Biochemist: The target is an EVE domain-containing protein from the orchid family, possibly just one domain of it.

Target sequence: MPRNLKKEPVRSDGKRSYWLLKTEPAEWSWDDQLRSDGGVSRWDGVRNRQAQKNLKSMKCGDHCFFYHSGRERRVIGVVEVVRTWYSTTDDRGDDWEGVVDVRTVAEIGRAVDLRDIRAEAEMMKDFALLRQPRLSVVPVPERVWDRICEMGGGFGGEDNEGEDKKEVLSGK

Starting minibinder: EDYEERMRRVLRSRSGRRFKRYLARRLGRPLEPETVFELYEEAEATDGGRWLEEAEEEEEEEEEELEEELYAQ

Modelled complex:
């Protein structure tokens, strides 16, 4: 099965921003994301103005927690931005609705529930997930990203460099 | 992109699945895929996706309400 993973976006400036994408699993789940062609899907259906502004800020290589909202309320996995914001309409209007493309990176070792995130009040005090529960595209400070990954036992993916240490490619 | 390709793409998209559930909740029953697609195209053409703002707001309110039930102590 041919894959063009070798043509993945390169980090634009060596600094990566982090995000969290909320999705109702009955509408678009982690399993749906995994089944997408090449692990790639268009992150569409966002009309909230602040969320759109956040989507526009994303760069290729940025990483996003894939967060199941609703009854689950937990981080399930990680996706990466592979195409920056673009309009999906040709109406010549402004940027009222645009999307990014994201690609599956890896499932987190164990899902991280919102309850556990809230329990770390000092670490998470400026985290918009807790401060703006209605926002579906959420910026994640790097220290918060690192902590949530630690809570989840990590995820497989690109930091398994292989240069200095051998890692199981499928594991991390 | 021909009609069948467009219909399949829309019905498998995140937005299309959201619309399907939006309709099913209001009607109390699922609709056939072609009917969902036709209604989706009409809604996008006539009001620029206002249904999505309503669906998004409903989901946000539900999540906020559940969070209050679970963590309000």
């Amino acid at each position: 099965m041919p894959r063009n993973l070798k043509k993945e976006p390169v980090r634009s400036d060596g600094k990566r921003s982090y995000w969290l994408l909320k999705t109702e699993p009955a509408e678009w789940s982690w399993d749906d994301q995994l089944r997408s062609d090449g692990g790639v899907s268009r992150w569409d259906g966002v009309r909230n103005r602040q969320a759109q502004k956040n989507l526009k800020s994303m760069k290729c290589g940025d990483h996003c927690f894939f967060y199941h909202s609703g009854r689950e309320r937990r981080v399930i996995g990680v996706v990466e931005v592979v195409r920056t914001w673009y309009s999906t309409t040709d109406d010549r209007g402004d940027d009222w609705e645009g999307v990014v493309d994201v690609r599956t990176v890896a499932e987190i070792g164990r899902a991280v529930d919102l309850r556990d995130i809230r329990a770390e009040a000092e670490m998470m005090k400026d985290f918009a997930l807790l401060r703006q529960p209605r926002l579906s595209v959420v910026p994640v400070p790097e220290r918060v990203w690192d902590r949530i990954c630690e809570m989840g036992g990590g995820f497989g993916g690109e930091d398994n460099e292989g240069e200095d240490k051998k890692e199981v490619l499928s594991g991390k | 992109e021909d009609y069948e390709e467009r219909m399949r793409r829309v019905l498998r998209s995140r937005s299309g699945r959201r619309f399907k559930r939006y309709l099913a909740r209001r009607l109390g029953r699922p609709l056939e895929p072609e009917t969902v697609f036709e209604l989706y195209e009409e809604a996008e053409a006539t009001d620029g996706g206002r249904w999505l703002e309503e669906a998004e707001e409903e989901e946000e309110e539900e999540e906020e309400e559940l969070e209050e039930e679970l963590y309000a102590q």

Where does the binder sit?

Structural biologist: Mostly on loops. Its second helix meets target Glu27, Trp28 and Trp43, while its fourth runs past target Arg47, Asn48 and Arg134 to Leu114, Arg115 and Arg118. All structures and binding changes here are computed predictions, not observations.

Biochemist: What does Glu57→Leu do in the binder's fourth helix?

Structural biologist: Predicted binding is essentially unchanged, so the starting design remains the current lead. Either side chain only grazes target Arg134.

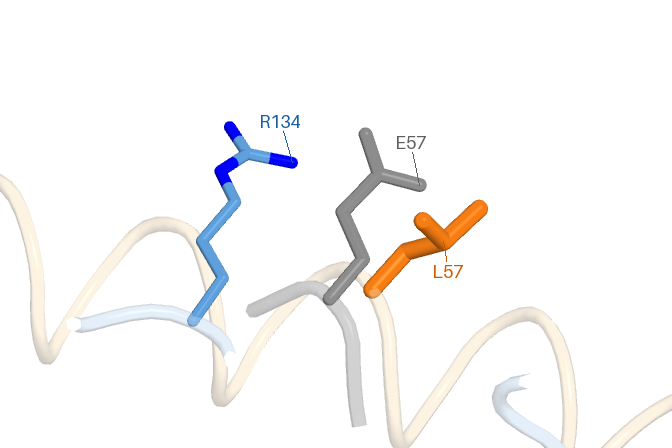
Glu57→Leu near target Arg134, with the old side chain gray, the new one orange and target residues blue. Throughout, dashed lines are the polar contacts of just the one model drawn; only those that persist from model to model count as bonds in the text.

Biochemist: And Arg14→Phe, in the second helix?

Structural biologist: It comes out ahead in the prediction and becomes the current lead. Phenylalanine loses arginine's hydrogen bond to the target's Asp44 backbone, but still rests against Trp28 and Trp43 and adds Gly45. A ring plausibly suits those tryptophans, and binder Ser15 gains a hydrogen bond to target Asp44.

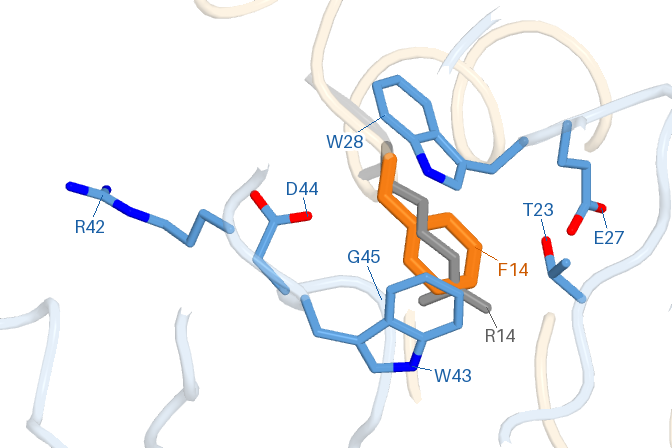
Arg14→Phe beside target Trp28, Trp43, Asp44 and Gly45.

Biochemist: What about Arg17→Gly, on the same helix?

Structural biologist: Predicted binding is far weaker, and the edit is dropped. Arg17 lies against target Glu27 and Trp28 and forms a salt bridge with Asp32. Glycine cannot supply that side chain's contacts and may loosen the helix, but the variant cannot be placed reliably, so the cause is uncertain.

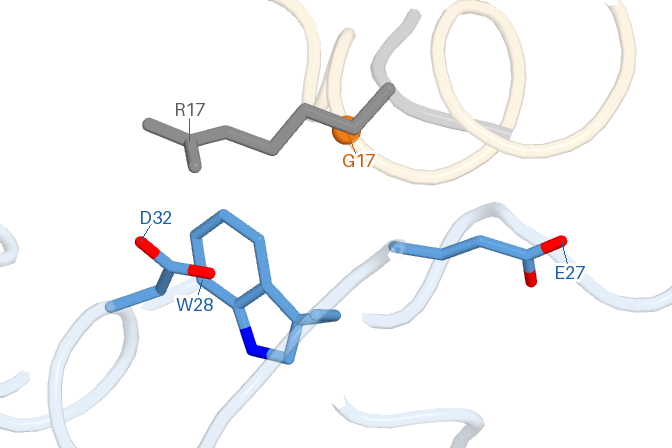
Arg17→Gly overlaid on the earlier pose, near target Glu27, Trp28 and Asp32.

Biochemist: How does Phe14→Arg + Glu63→Asp fare?

Structural biologist: Predicted binding is stronger, making this the current lead. Arg14 recovers its bond to the target's Asp44 backbone. In the fourth helix, the shorter Asp63 keeps a hydrogen bond to the target's Gly70 backbone but leaves Ser69. Only Asp63 distinguishes this design from the start, so it appears helpful, though the contacts don't show why.

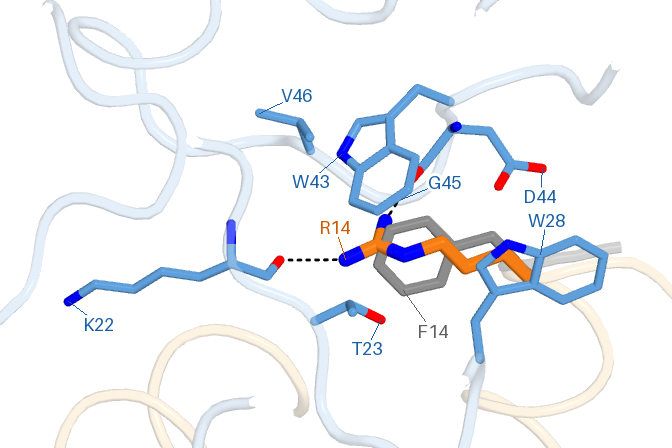
Phe14→Arg among target Trp28, Trp43 and Asp44.

Biochemist: Does Glu67→Met, farther along the fourth helix, change anything?

Structural biologist: The prediction is about level, so Glu67 stays. Methionine extends a nonpolar contact with target Leu114 to Leu130 and Pro133. Meanwhile, binder Asp63 loses its bond to target Gly70, and binder Tyr71 leaves target Leu114, so gains and losses may cancel.

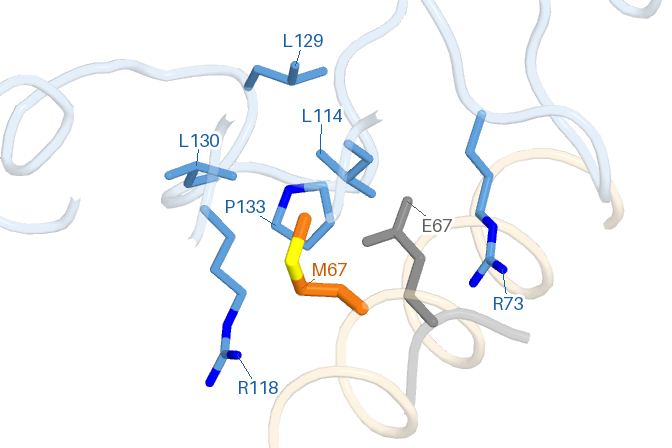
Glu67→Met near target Leu114, Leu130 and Pro133.

Biochemist: What happens with Gly48→Leu + Tyr71→Trp?

Structural biologist: That design falls far behind in the prediction and is set aside. In the binder's loop, Gly48 makes a backbone hydrogen bond to target Arg47, whereas leucine finds no lasting contact. At binder position 71, tryptophan trades target Leu114 and Arg118 for Arg115, and the whole binder shifts. Added bulk at either position could be responsible.

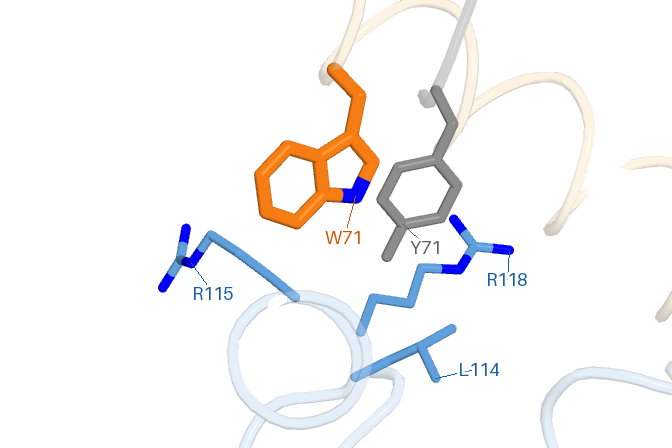
Tyr71→Trp beside target Leu114, Arg115 and Arg118.

Biochemist: And Glu56→Arg, in the fourth helix?

Structural biologist: Predicted binding is much weaker, so Glu56 stays. Glutamate nestles against target Arg47 and Asn48 and hydrogen-bonds to their backbone, while arginine merely brushes Asn48. This loop probably needs a hydrogen-bond acceptor, and a positive charge near target Arg47 may also be repelled.

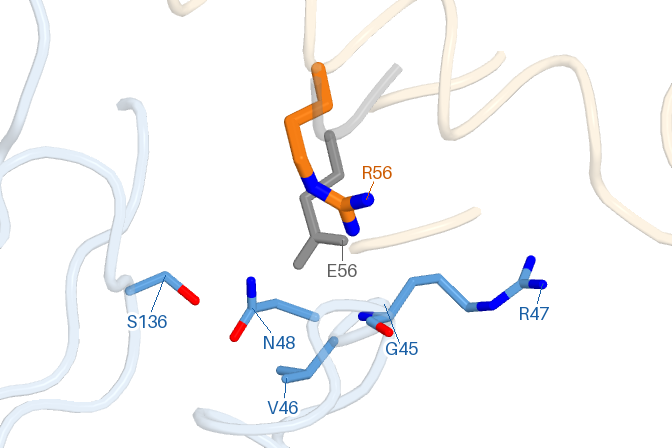
Glu56→Arg beside target Val46, Arg47 and Asn48.

Biochemist: What about Arg14→Glu + Leu66→Val?

Structural biologist: The pair comes out far behind in the prediction and is discarded. In the current lead, Arg14 lies on target Trp28 and Trp43, and fourth-helix Leu66 on target Arg71. An acid may suit tryptophan faces poorly, and valine is shorter and less comfortable in helices. With two edits and no dependable pose, neither explanation is established.

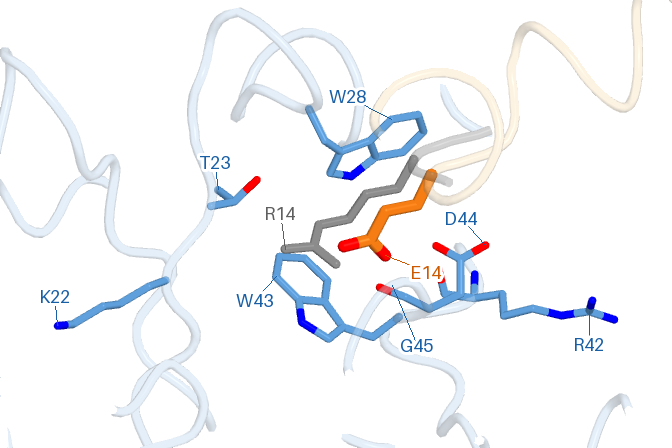
Arg14→Glu overlaid on the earlier pose, near target Trp28, Trp43 and Asp44.

Biochemist: And Leu70→Glu + Tyr71→Phe, near the binder's C-terminus?

Structural biologist: Predicted binding is stronger, and both edits enter the current lead. Leu70 scarcely reaches target Arg73, whereas glutamate forms salt bridges with it and Arg115. Phe71 keeps tyrosine's contacts with target Leu114 and Arg118 and adds Arg115. Charge pairing is a plausible reason, but the edits' contributions can't be separated.

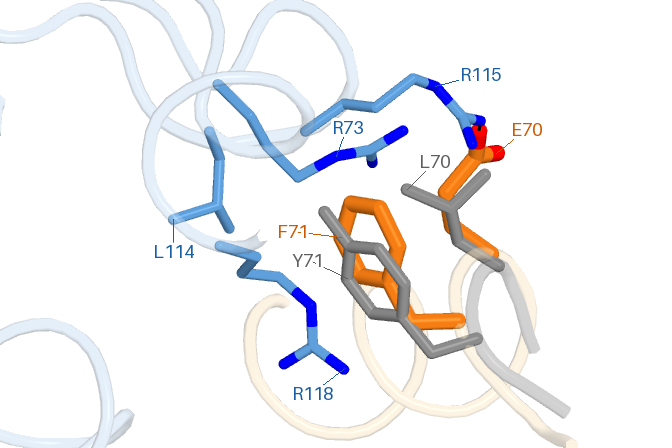
Leu70→Glu + Tyr71→Phe with target Arg73, Leu114, Arg115 and Arg118.

Biochemist: How does Arg50→Ala + Leu66→Tyr compare?

Structural biologist: It comes out behind in the prediction, so neither edit is kept. Binder position 50, early in the fourth helix, only skims target Arg47 either way. Tyr66 retains leucine's contacts with target Gly70 and Arg71 and adds a hydrogen bond to Arg71. However, binder Glu70 stops packing against target Arg73, one of several losses that may outweigh the gains.

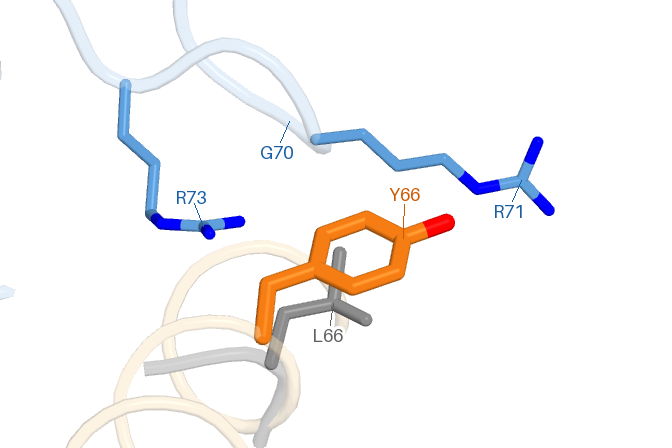
Leu66→Tyr beside target Gly70, Arg71 and Arg73.

Biochemist: What does Arg17→Gly do on the current lead?

Structural biologist: Here predicted binding is stronger, and this design becomes the current lead. Glycine gives up arginine's contacts with target Trp28 and Asp32 and hardly reaches Glu27, while binder Arg14 gains a hydrogen bond to the target's Lys22 backbone. The earlier glycine design had Phe14 and lacked Asp63, Glu70 and Phe71. That context presumably matters, although the contacts don't fully explain the reversal.

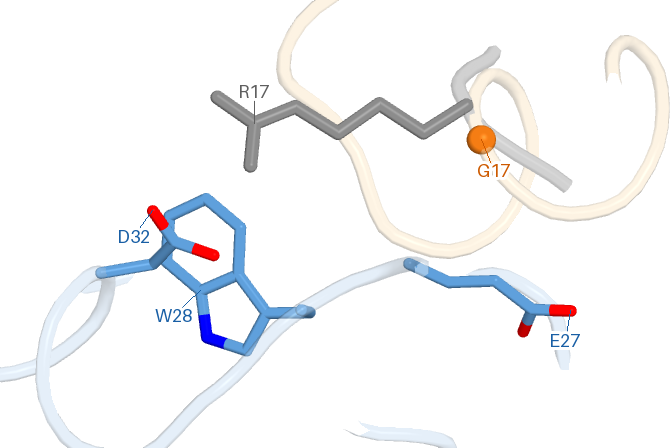
Arg17→Gly near target Glu27, Trp28 and Asp32.

Biochemist: And Leu52→Ile + Leu66→Tyr, both in the fourth helix?

Structural biologist: The prediction puts that design far behind, and the current lead stands. Ile52 adds target Gly45 to leucine's contact with Arg47, and Tyr66 adds target Arg73 and a hydrogen bond to Arg71. Yet binder Arg14 loses its bonds to target Lys22 and Thr23, so local gains may come at a distant anchor's expense.

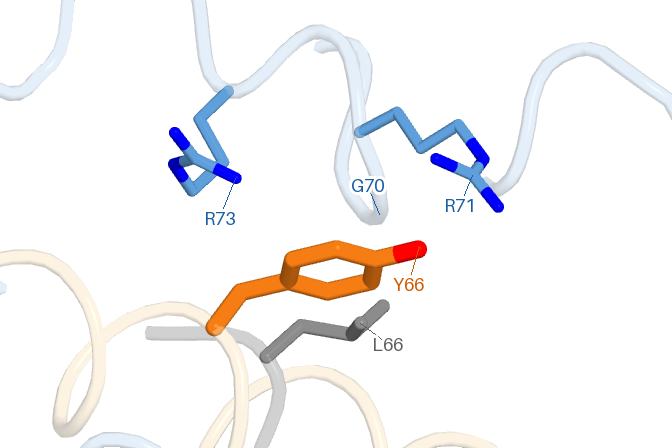
Leu66→Tyr with target Gly70, Arg71 and Arg73.

Biochemist: What about Arg18→Leu, in the second helix?

Structural biologist: Predicted binding is weaker, so Arg18 stays. Leucine touches target Glu27 and Gly45, but cannot reproduce arginine's salt bridge to the former or hydrogen bond to the latter's backbone. Those polar links seem worth more than packing alone.

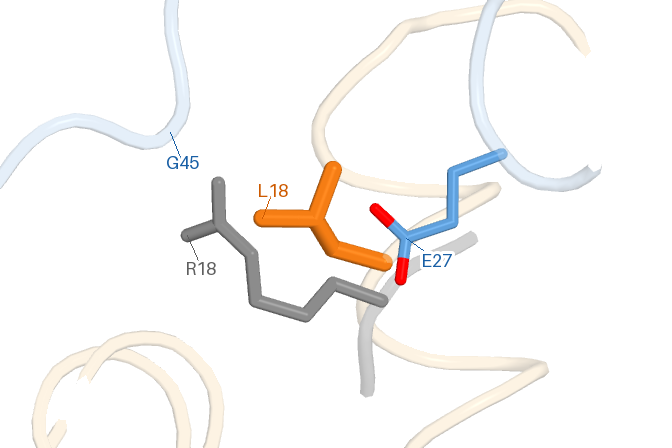
Arg18→Leu beside target Glu27 and Gly45.

Biochemist: And Arg14→Leu?

Structural biologist: It lands far behind in the prediction and isn't kept. Arg14 lies against target Trp28 and Trp43 while hydrogen-bonding to Thr23 and the backbones of Lys22 and Asp44. The leucine variant has no trustworthy placement. Since phenylalanine was favored earlier, a flat group against the tryptophans may matter more than hydrophobicity alone.

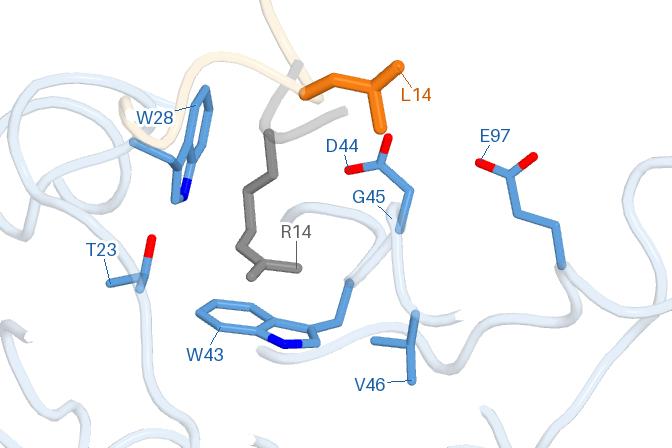
Arg14→Leu overlaid on the earlier pose, near target Thr23, Trp28, Trp43 and Asp44.

Biochemist: What does Leu66→Tyr do alone?

Structural biologist: Predicted binding is weaker, so leucine stays. Tyrosine adds target Arg73 to the contacts with Gly70 and Arg71, but binder Arg14 loses its bond to target Lys22 and one to Asp44. The larger ring may disturb how the binder sits, consistent with every Tyr66 design falling behind.

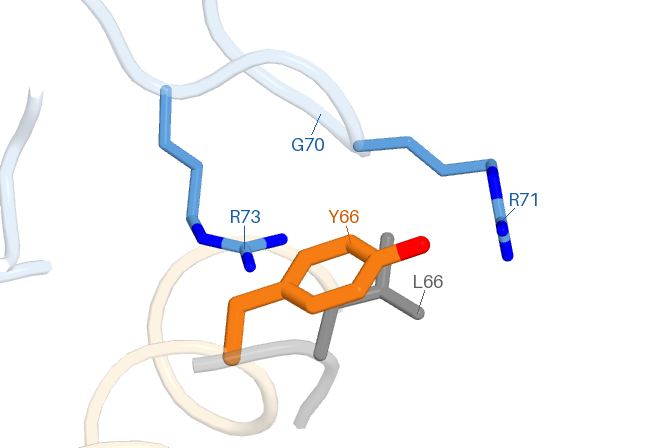
Leu66→Tyr near target Gly70, Arg71 and Arg73.

Biochemist: Which design is best overall?

Structural biologist: The one carrying Arg17→Gly + Glu63→Asp + Leu70→Glu + Tyr71→Phe. Its predicted binding is far stronger than the starting design's, and its interface is modelled with confidence.

Final sequence: EDYEERMRRVLRSRSGGRFKRYLARRLGRPLEPETVFELYEEAEATDGGRWLEEAEEEEEEEDEELEEEEFAQ

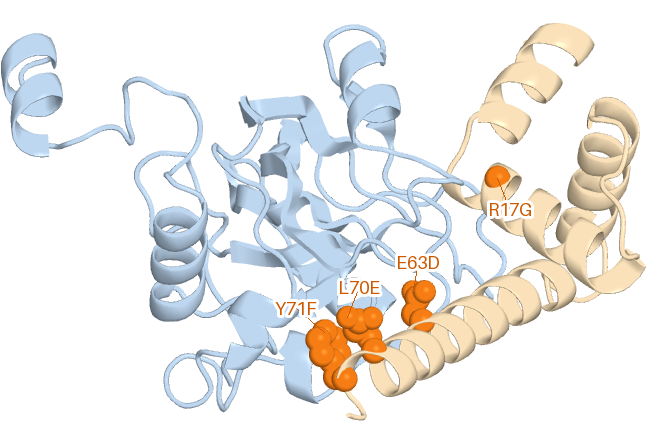
The final complex, with the target pale blue, the binder pale orange and side chains that differ from the start as orange spheres.

Biochemist: So what does this target want from a binder?

Structural biologist: On the second helix, the predictions favor Arg14, which combines packing on the target's tryptophans with hydrogen bonds, and Arg18, which pairs with target Glu27. Glycine at binder position 17 is favored only in the later context.

On the fourth helix, they favor acids facing a largely basic surface: Glu56 at the target's Arg47 and Asn48 backbone, and the short Asp63 at target Gly70. Binder Glu61 and Glu64 also pair with target Arg134, though neither is tested by an edit. Leucine suits binder position 66, and Glu70 with Phe71 suits the target patch of Arg73, Leu114, Arg115 and Arg118.

The predictions argue against leucine at binder position 14 or 18, arginine at 56 and tyrosine at 66, and against the pairs Glu14 with Val66 and Leu48 with Trp71. Extra contacts at one position are no guarantee of stronger predicted binding when others are lost elsewhere.